# Substitutions at a nanobody interface with a Telluria antidote protein

A single phenylalanine stands out at this binding site, on a helix among methionines, small hydrophobic side chains and acidic residues. It belongs to the target, a probable addiction module antidote protein from the Telluria group.

Target sequence: MTVKTQTSQPHDEVVADMLRSDPEFRAAMINEVMLDGDHADMLILLRQLTLAEGGMKVIAERTGLNETALYRLMSAKGNPSLKNFSKLLDSLNLQLAVVAKRETVAA

Starting nanobody (VHH): QVQLQESGGGLVQPGGSLRLSCAASGRIGSRSFMSWFRQAPGKEREFVAVARWRRSSAFYADSVQGRFTVSRDDAKNTVYLQMNSLKPEDTAVYYCAIMDIDEDGYTDLYWGQGTQVTVSA

Here is the predicted structure of the unmutated complex.
């Protein structure tokens, strides 16, 4: 009975459910954002991934960061350190990788 | 608000090709993601492809990589899924979806009604 809650359903929860249930979609979304996403898109995707993994409290436990720090890191104006960004990715079963810039310029 | 209509499904022999269309009504932002999902009988809906509206490149599920291609026509506000070298395993209802990101970072998700693709000998 999705129709009666269409406008009242939290939209972030719907996208988070898709990311949780489909690992290939999750990877593809990350790749799209990391390849040519702006700063806000990246942080929004990280917020969605956090919701998919059980929310801020769960990710705080995995990373050793407190929830306040996580909210700041994933805000529109957040600027995570490389160390904290790597911890966040590790908590989401991801790791940083690099490719030569000229090989990905087609984007 | 965006409404989506898929078309182009049908019955095709293995090895054949189909092109699905997803026509969008309403404005699609440059930050939006266009995606295709499919659902075979008795299975969970699964990812097929995703692309950013403002770019021509896309990412694909492993099972369709090299056989399917996403493209779009900005003038017609339409996304395409070109499906080549079709296999019986590609039989499913195919759905297009748009994930829109507003200025405040909230996400909205819109689905089409689906179009049936059947690949049989």
């Amino acid at each position: 009975m999705t129709v009666k809650t269409q406008t009242s359903q939290p939209h972030d929860e719907v996208v988070a459910d898709m990311l949780r249930s489909d690992p290939e979609f999750r990877a593809a979304m990350i790749n799209e954002v990391m390849l040519d996403g702006d700063h806000a898109d990246m942080l929004i995707l990280l917020r969605q991934l956090t919701l998919a993994e059980g929310g801020m409290k769960v990710i705080a436990e995995r990373t050793g960061l407190n929830e306040t720090a996580l909210y700041r890191l994933m805000s529109a104006k957040g600027n995570p350190s490389l160390k904290n960004f790597s911890k966040l990715l590790d908590s989401l079963n991801l790791q940083l990788a690099v490719v030569a810039k000229r090989e990905t310029v087609a984007a | 608000q965006v409404q989506l209509q898929e078309s182009g499904g049908g019955l095709v022999q293995p090895g054949g090709s189909l092109r699905l269309s997803c026509a969008a009504s309403g404005r699609i932002g440059s930050r939006s993601f266009m995606s295709w999902f499919r659902q075979a009988p008795g299975k969970e809906r699964e990812f097929v492809a995703v692309a950013r509206w403002r770019r021509s490149s896309a990412f694909y599920a492993d099972s369709v990589q090299g056989r399917f291609t996403v493209s779009r026509d900005d003038a017609k506000n339409t996304v395409y899924l070109q499906m080549n070298s079709l296999k019986p395993e590609d039989t499913a209802v195919y759905y297009c979806a748009i994930m829109d990101i507003d200025e405040d970072g909230y996400t909205d998700l819109y689905w089409g009604q689906g179009t049936q693709v059947t690949v049989s000998a």

All structures and binding effects here are computed predictions, not experimental measurements. Numbering runs sequentially along each chain, without an antibody scheme. Each round makes two binder substitutions in the parent sequence, the best design so far.

## Round 1

In CDR3, Tyr106 goes to Asn and Asp108 to Ser. The tyrosine grazes target Asp12 and Arg47, and the aspartate hydrogen-bonds to target His11.

The pair is predicted to be neutral and is not kept. Asn106 grazes the same residues, while Ser108 loses the hydrogen bond, which apparently contributes little.

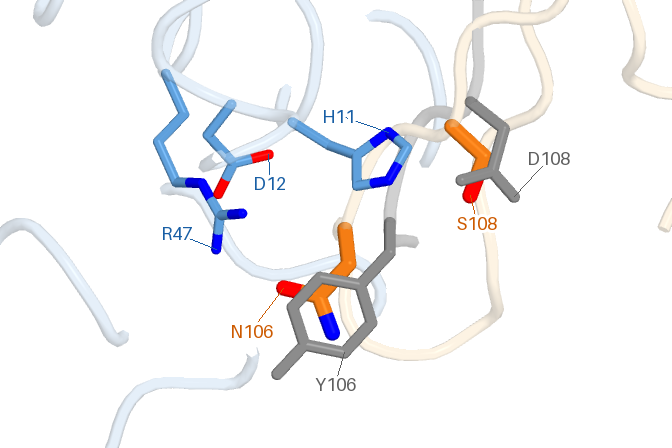
Tyr106 to Asn and Asp108 to Ser, with old side chains gray, new ones orange, and target His11, Asp12 and Arg47 blue. Each close-up shows one of several predicted models, with close polar atoms joined by dashes; a bond that most other predictions lack is treated as absent in the text.

## Round 2

CDR2 takes Arg54 to Ile and Ser57 to Asn. The arginine brushes target Asp36, Asp38 and Asp41, the serine target Glu32 and Leu35.

The prediction comes out level, so the parent sequence stays. Ile54 has no lasting contact, Asn57 skims Glu32, and binder Arg55 stops packing against Asp36. Both substituted positions seem peripheral.

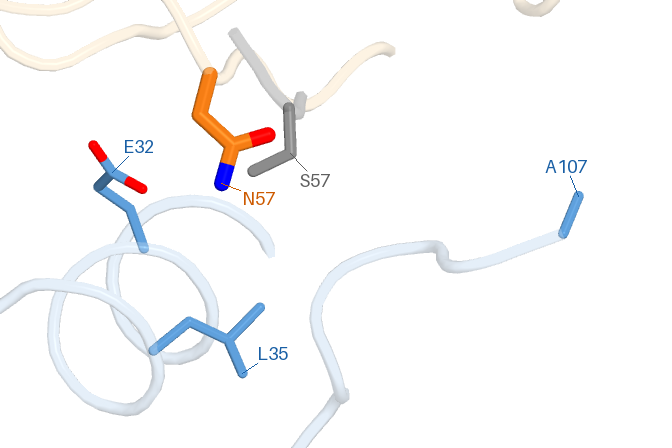
Ser57 to Asn, with target Glu32 and Leu35.

## Round 3

Arg55 to Gly removes a CDR2 side chain that salt-bridges target Glu32 and Asp36 and rests against Leu35. Thr107 to Ser alters a CDR3 residue hydrogen-bonded to target His11 and Asp12.

Predicted binding is about the same, and neither is retained. Both new residues make only glancing contacts. Binder Arg52 picks up a salt bridge to Glu32, which may compensate.

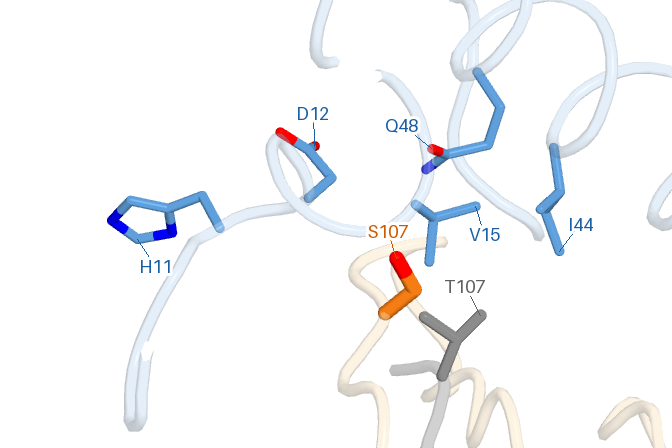
Thr107 to Ser, with target His11, Asp12, Val15 and Gln48.

## Round 4

Phe33 goes to Leu in CDR1, and Arg55 to Pro in CDR2. The phenylalanine lies against target Met29, Glu32 and Val33, while the arginine pairs with target Glu32 and Asp36.

The variant is predicted to bind far worse and is dropped. It has no reliable placement on the target, so contacts cannot explain the loss. Since glycine is tolerated at 55, a proline-distorted loop or the change at 33 is a likelier cause than the missing arginine.

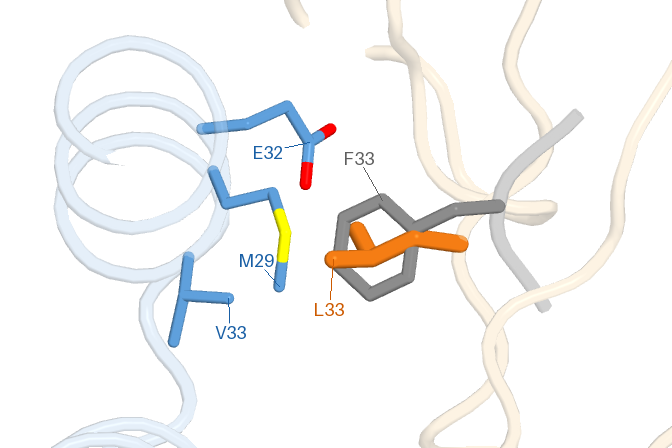
Phe33 to Leu, with target Met29, Glu32 and Val33.

## Round 5

Phe33 to Arg replaces the ring lying on target Met29, Glu32 and Val33. Ser57 to Lys changes a light contact with target Glu32 and Leu35.

The modelled interface improves, and both enter the parent sequence. Arg33 still packs against Met29 and adds salt bridges to target Glu32 and Asp41, while Lys57 finds no steady partner. Binder Thr107 trades its bond to target Asp12 for one to Gln48. Arginine plausibly suits this boundary between nonpolar and acidic surface, having a hydrocarbon stem and a positive tip, although the lysine's charge may also help.

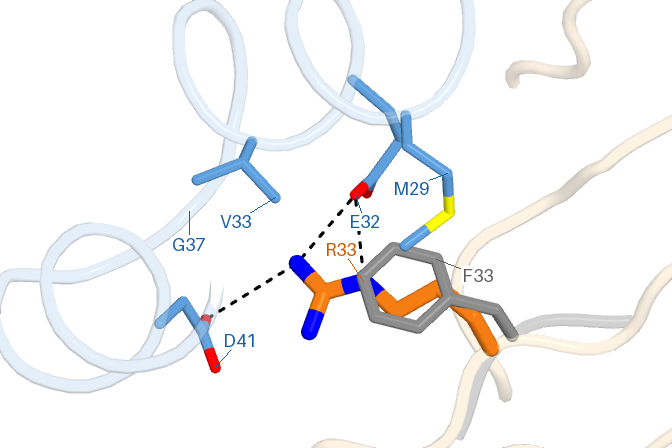
Phe33 to Arg, with target Met29, Glu32 and Asp41.

## Round 6

Arg33 goes to Ala, and Leu109 in CDR3 to Gly. The arginine spans target Met29, Glu32 and Asp41, and the leucine covers target Val14 and Met18.

This design comes out far behind in the prediction and is discarded. Ala33 loses steady contact and Gly109 hardly reaches Val14. New salt bridges from binder Arg54 to target Asp38 and Asp41 apparently cannot make up for the two truncations.

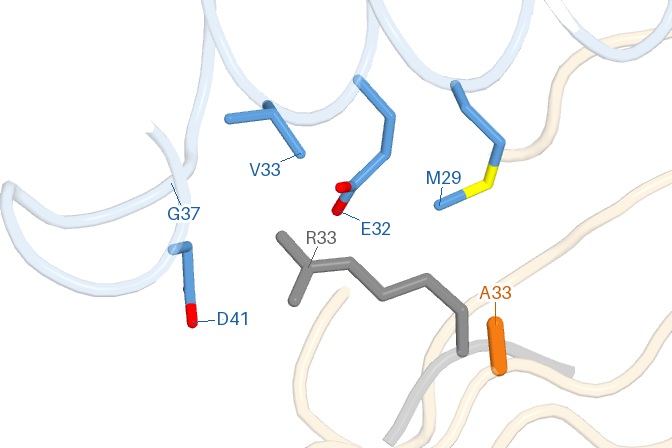
Arg33 to Ala, with target Met29, Glu32 and Asp41.

## Round 7

In CDR2, Val50 goes to Ala and Phe59 to Tyr. Both touch target Ala28, and the ring also lies along Asn31, Glu32 and Leu35 of that helix.

Expected binding hardly moves, leaving the parent sequence in place. Tyr59 gains a hydrogen bond to target Asp36 but leaves Leu35, and Ala50 merely brushes target Met29. Polar gains and packing losses may cancel.

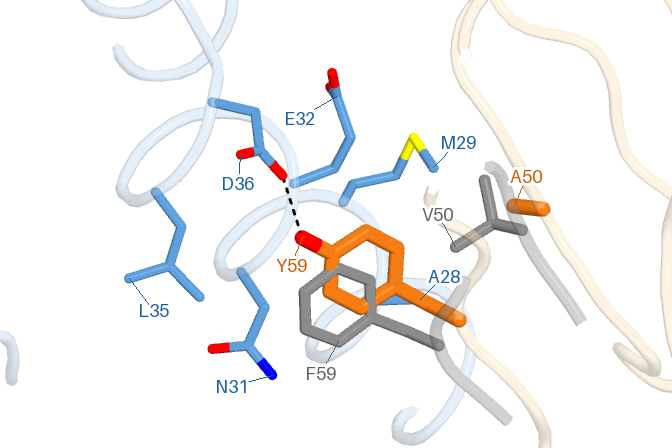
Phe59 to Tyr and Val50 to Ala, with target Ala28, Met29, Leu35 and Asp36.

## Round 8

CDR3 takes Met99 to Phe and Ile101 to Val. The methionine sits against target Phe25 and Met29, the isoleucine against target Ile44.

The substitutions are predicted to be neutral and are set aside. Phe99 contacts target Val15, Met18 and Phe25, while Val101 only skims Ile44. The patch facing position 99 seems to accept different hydrophobic shapes.

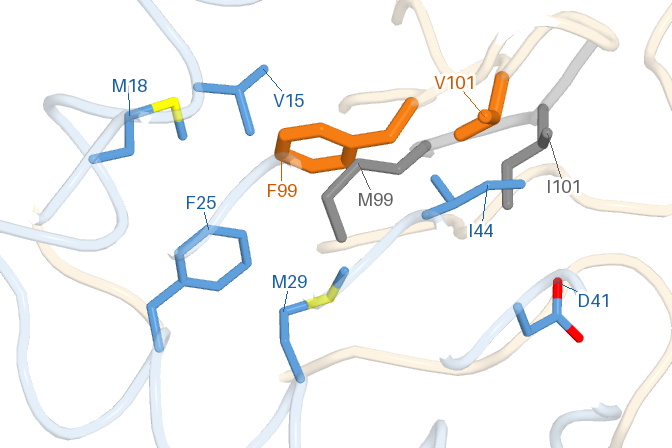
Met99 to Phe and Ile101 to Val, with target Val15, Met18, Phe25, Met29 and Ile44.

## Round 9

Arg31 to Tyr replaces a CDR1 residue salt-bridged to target Asp38 and Asp41. Leu109 to Tyr enlarges the side chain on target Val14 and Met18.

The result is expected to be a much weaker binder and is rejected. The nanobody shifts, with Tyr31 against target Asp38 and Ala40, and Tyr109 against target Val14 and Val15. Binder Met99 comes off target Phe25. Lost charge pairing, extra bulk at 109, or both could be responsible.

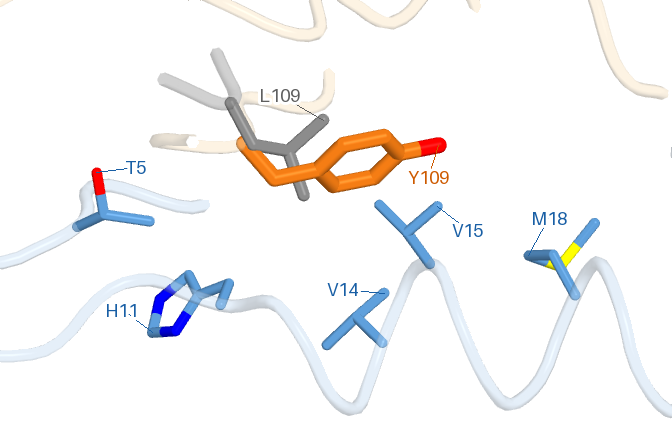
Leu109 to Tyr, with target Val14, Val15 and Met18.

## Round 10

Arg33 goes to Leu and Thr107 to Ser. The arginine engages target Met29, Glu32 and Asp41, and the threonine meets target His11, Val15 and Gln48.

The modelled interface deteriorates, so the parent sequence stands. In a shifted pose, Leu33 packs against Met29 and Glu32 without salt bridges, and Ser107 keeps only the backbone hydrogen bond to His11. Serine is tolerated in round 3, which points tentatively to the lost charge at 33.

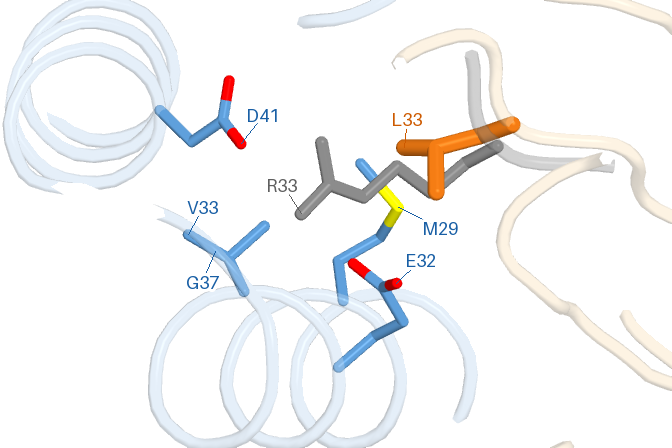
Arg33 to Leu, with target Met29, Glu32 and Asp41.

## Round 11

CDR2 takes Arg52 to Lys and Ser56 to Gly. The arginine pairs with target Asp41, and the serine has no consistent partner.

Together they are predicted to be beneficial, and both carry forward. Lys52 turns to target Asp36, forming a salt bridge and a hydrogen bond to its backbone, while Gly56 grazes the same residue. Binder Arg31 and Arg33 already serve Asp41, so this may spread positive charge more usefully. Glycine's flexibility could also help the loop settle.

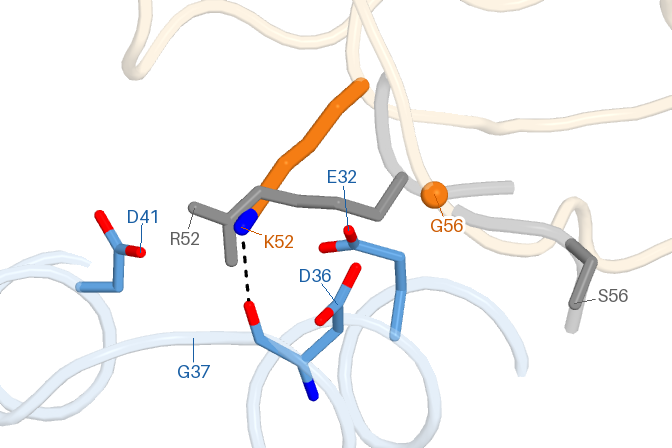
Arg52 to Lys and Ser56 to Gly, with target Glu32, Asp36 and Asp41.

## Round 12

Met99 goes to Ile and Asp108 to Asn. The methionine now contacts target Val15, Phe25 and Met29, while the aspartate skims target Gln9, Pro10 and His11.

The variant ties with the parent sequence in the prediction and is not adopted. Ile99 packs only against Phe25, Asn108 brushes His11, and binder Leu109 gains contacts with that histidine. Reaching Phe25 may be enough for position 99.

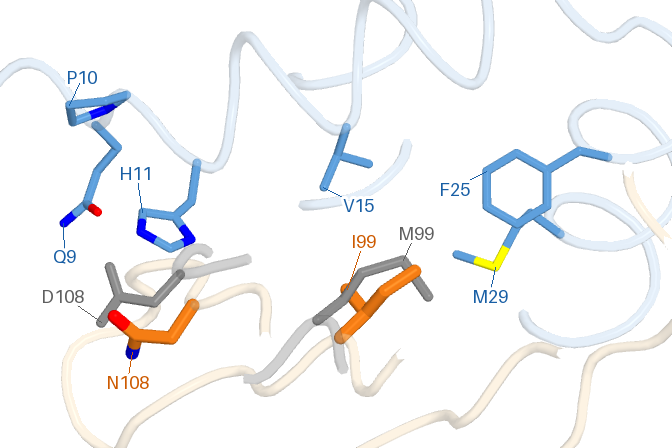
Met99 to Ile and Asp108 to Asn, with target His11, Val15, Phe25 and Met29.

## Round 13

Phe59 to Trp accompanies Met99 to Ile. The phenylalanine lies along target Ala28, Asn31, Glu32 and Leu35, and the methionine touches target Val15, Phe25 and Met29.

This design comes out ahead in the prediction and becomes the parent sequence. Trp59 keeps the same partners, and Ile99 again holds only Phe25. Given the neutral result in round 12, tryptophan is the likelier contributor, perhaps by covering more of the helix, though no new contact explains the gain.

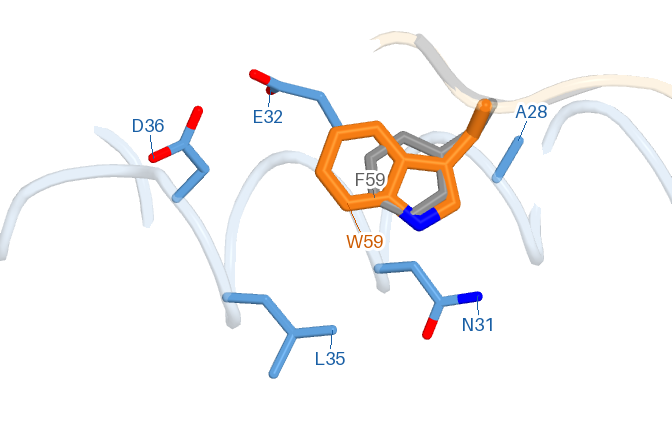
Phe59 to Trp, with target Ala28, Asn31, Glu32 and Leu35.

## Round 14

Ser35 goes to Arg in CDR1, and Tyr106 to Thr in CDR3. The serine just reaches target Phe25, and the tyrosine now rests on target His11.

The pair is predicted to be strongly deleterious and is dropped. Arg35 lies against Phe25, which binder Ile99 no longer packs against, and Thr106 only grazes target Arg47. Framework Phe47 also loses its backbone hydrogen bond to target Asp22. A large charged group probably disrupts the hydrophobic patch, and losing the tyrosine may add to the cost.

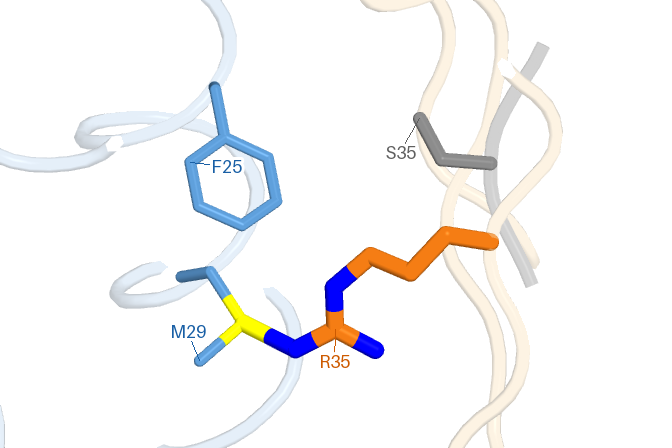
Ser35 to Arg, with target Phe25 and Met29.

## Round 15

CDR2 takes Lys52 to Asp and Gly56 to His. The lysine now salt-bridges target Glu32 and Asp36, and the glycine lightly touches Asp36.

Predicted binding is far worse, and the parent sequence is unchanged. No dependable binding geometry emerges. Repulsion between Asp52 and the acidic target surface is a reasonable guess, although histidine may also strain or crowd the loop.

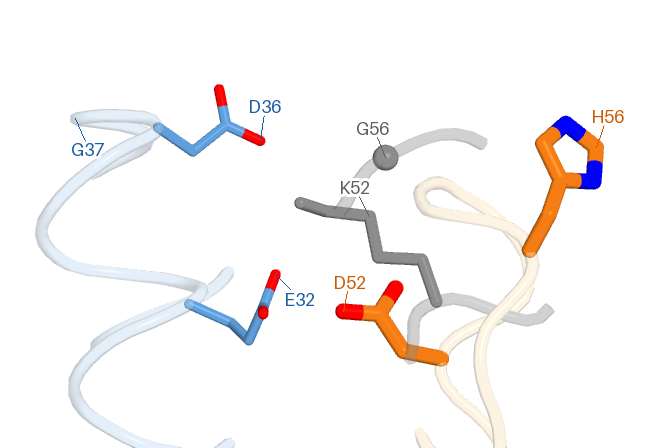
Lys52 to Asp and Gly56 to His, with target Glu32, Asp36 and Gly37.

## Round 16

In CDR3, Ile101 goes to Thr and Gly105 to Thr. The isoleucine leans on target Ile44, and the glycine makes a backbone hydrogen bond to target Arg47.

The variant is expected to be a weaker binder and is not kept. Thr101 only brushes target Asp41 and Ile44, and Thr105 loses the hydrogen bond. Valine at 101 loosens the same packing without penalty in round 8, so added polarity there or a restricted backbone at 105 seems the better explanation.

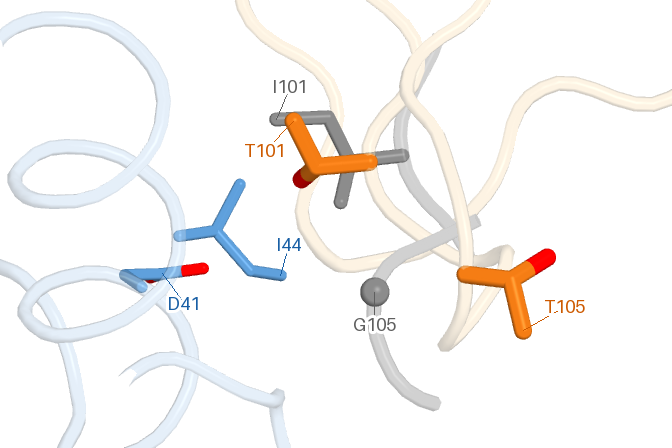
Gly105 to Thr and Ile101 to Thr, with target Asp41 and Ile44 and the old binder overlaid on the new pose.

## The resulting design

The best design is that of round 13, carrying Phe33 to Arg, Arg52 to Lys, Ser56 to Gly, Ser57 to Lys, Phe59 to Trp and Met99 to Ile. Its interface is confidently modelled, and it is predicted to bind far better than the starting nanobody.

Final sequence: QVQLQESGGGLVQPGGSLRLSCAASGRIGSRSRMSWFRQAPGKEREFVAVAKWRRGKAWYADSVQGRFTVSRDDAKNTVYLQMNSLKPEDTAVYYCAIIDIDEDGYTDLYWGQGTQVTVSA

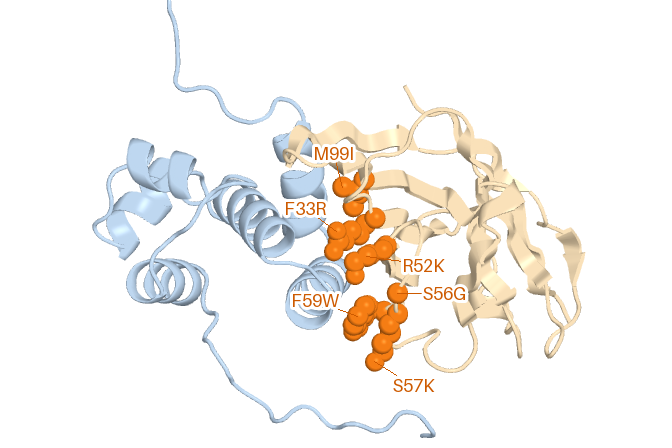
The final complex, with the target pale blue, the binder pale orange and side chains that differ from the start as orange spheres.

## What this target wants from a binder

The predictions favor positive charge spread across target Glu32, Asp36, Asp38 and Asp41, supplied by binder Arg31, Arg33 and Lys52. They also favor hydrophobic cover for target Val14, Met18 and Phe25, from framework Phe37, Phe47 and Trp111, CDR3 Leu109, and Met, Phe or Ile at 99. A broad aromatic at binder position 59 suits the target helix from Ala28 to Leu35. In CDR3, a nonpolar residue at 101 and glycine at 105 appear to suit target Ile44 and Arg47.

Because substitutions come in pairs, advice on single positions is inferred. The predictions argue against removing the binder's positive charge at 31 or 33, reversing it at 52, placing proline at 55 or a bulky charged residue at 35, and replacing Leu109 with something much smaller or larger. Binder positions 54, 57 and 108 appear to leave more freedom.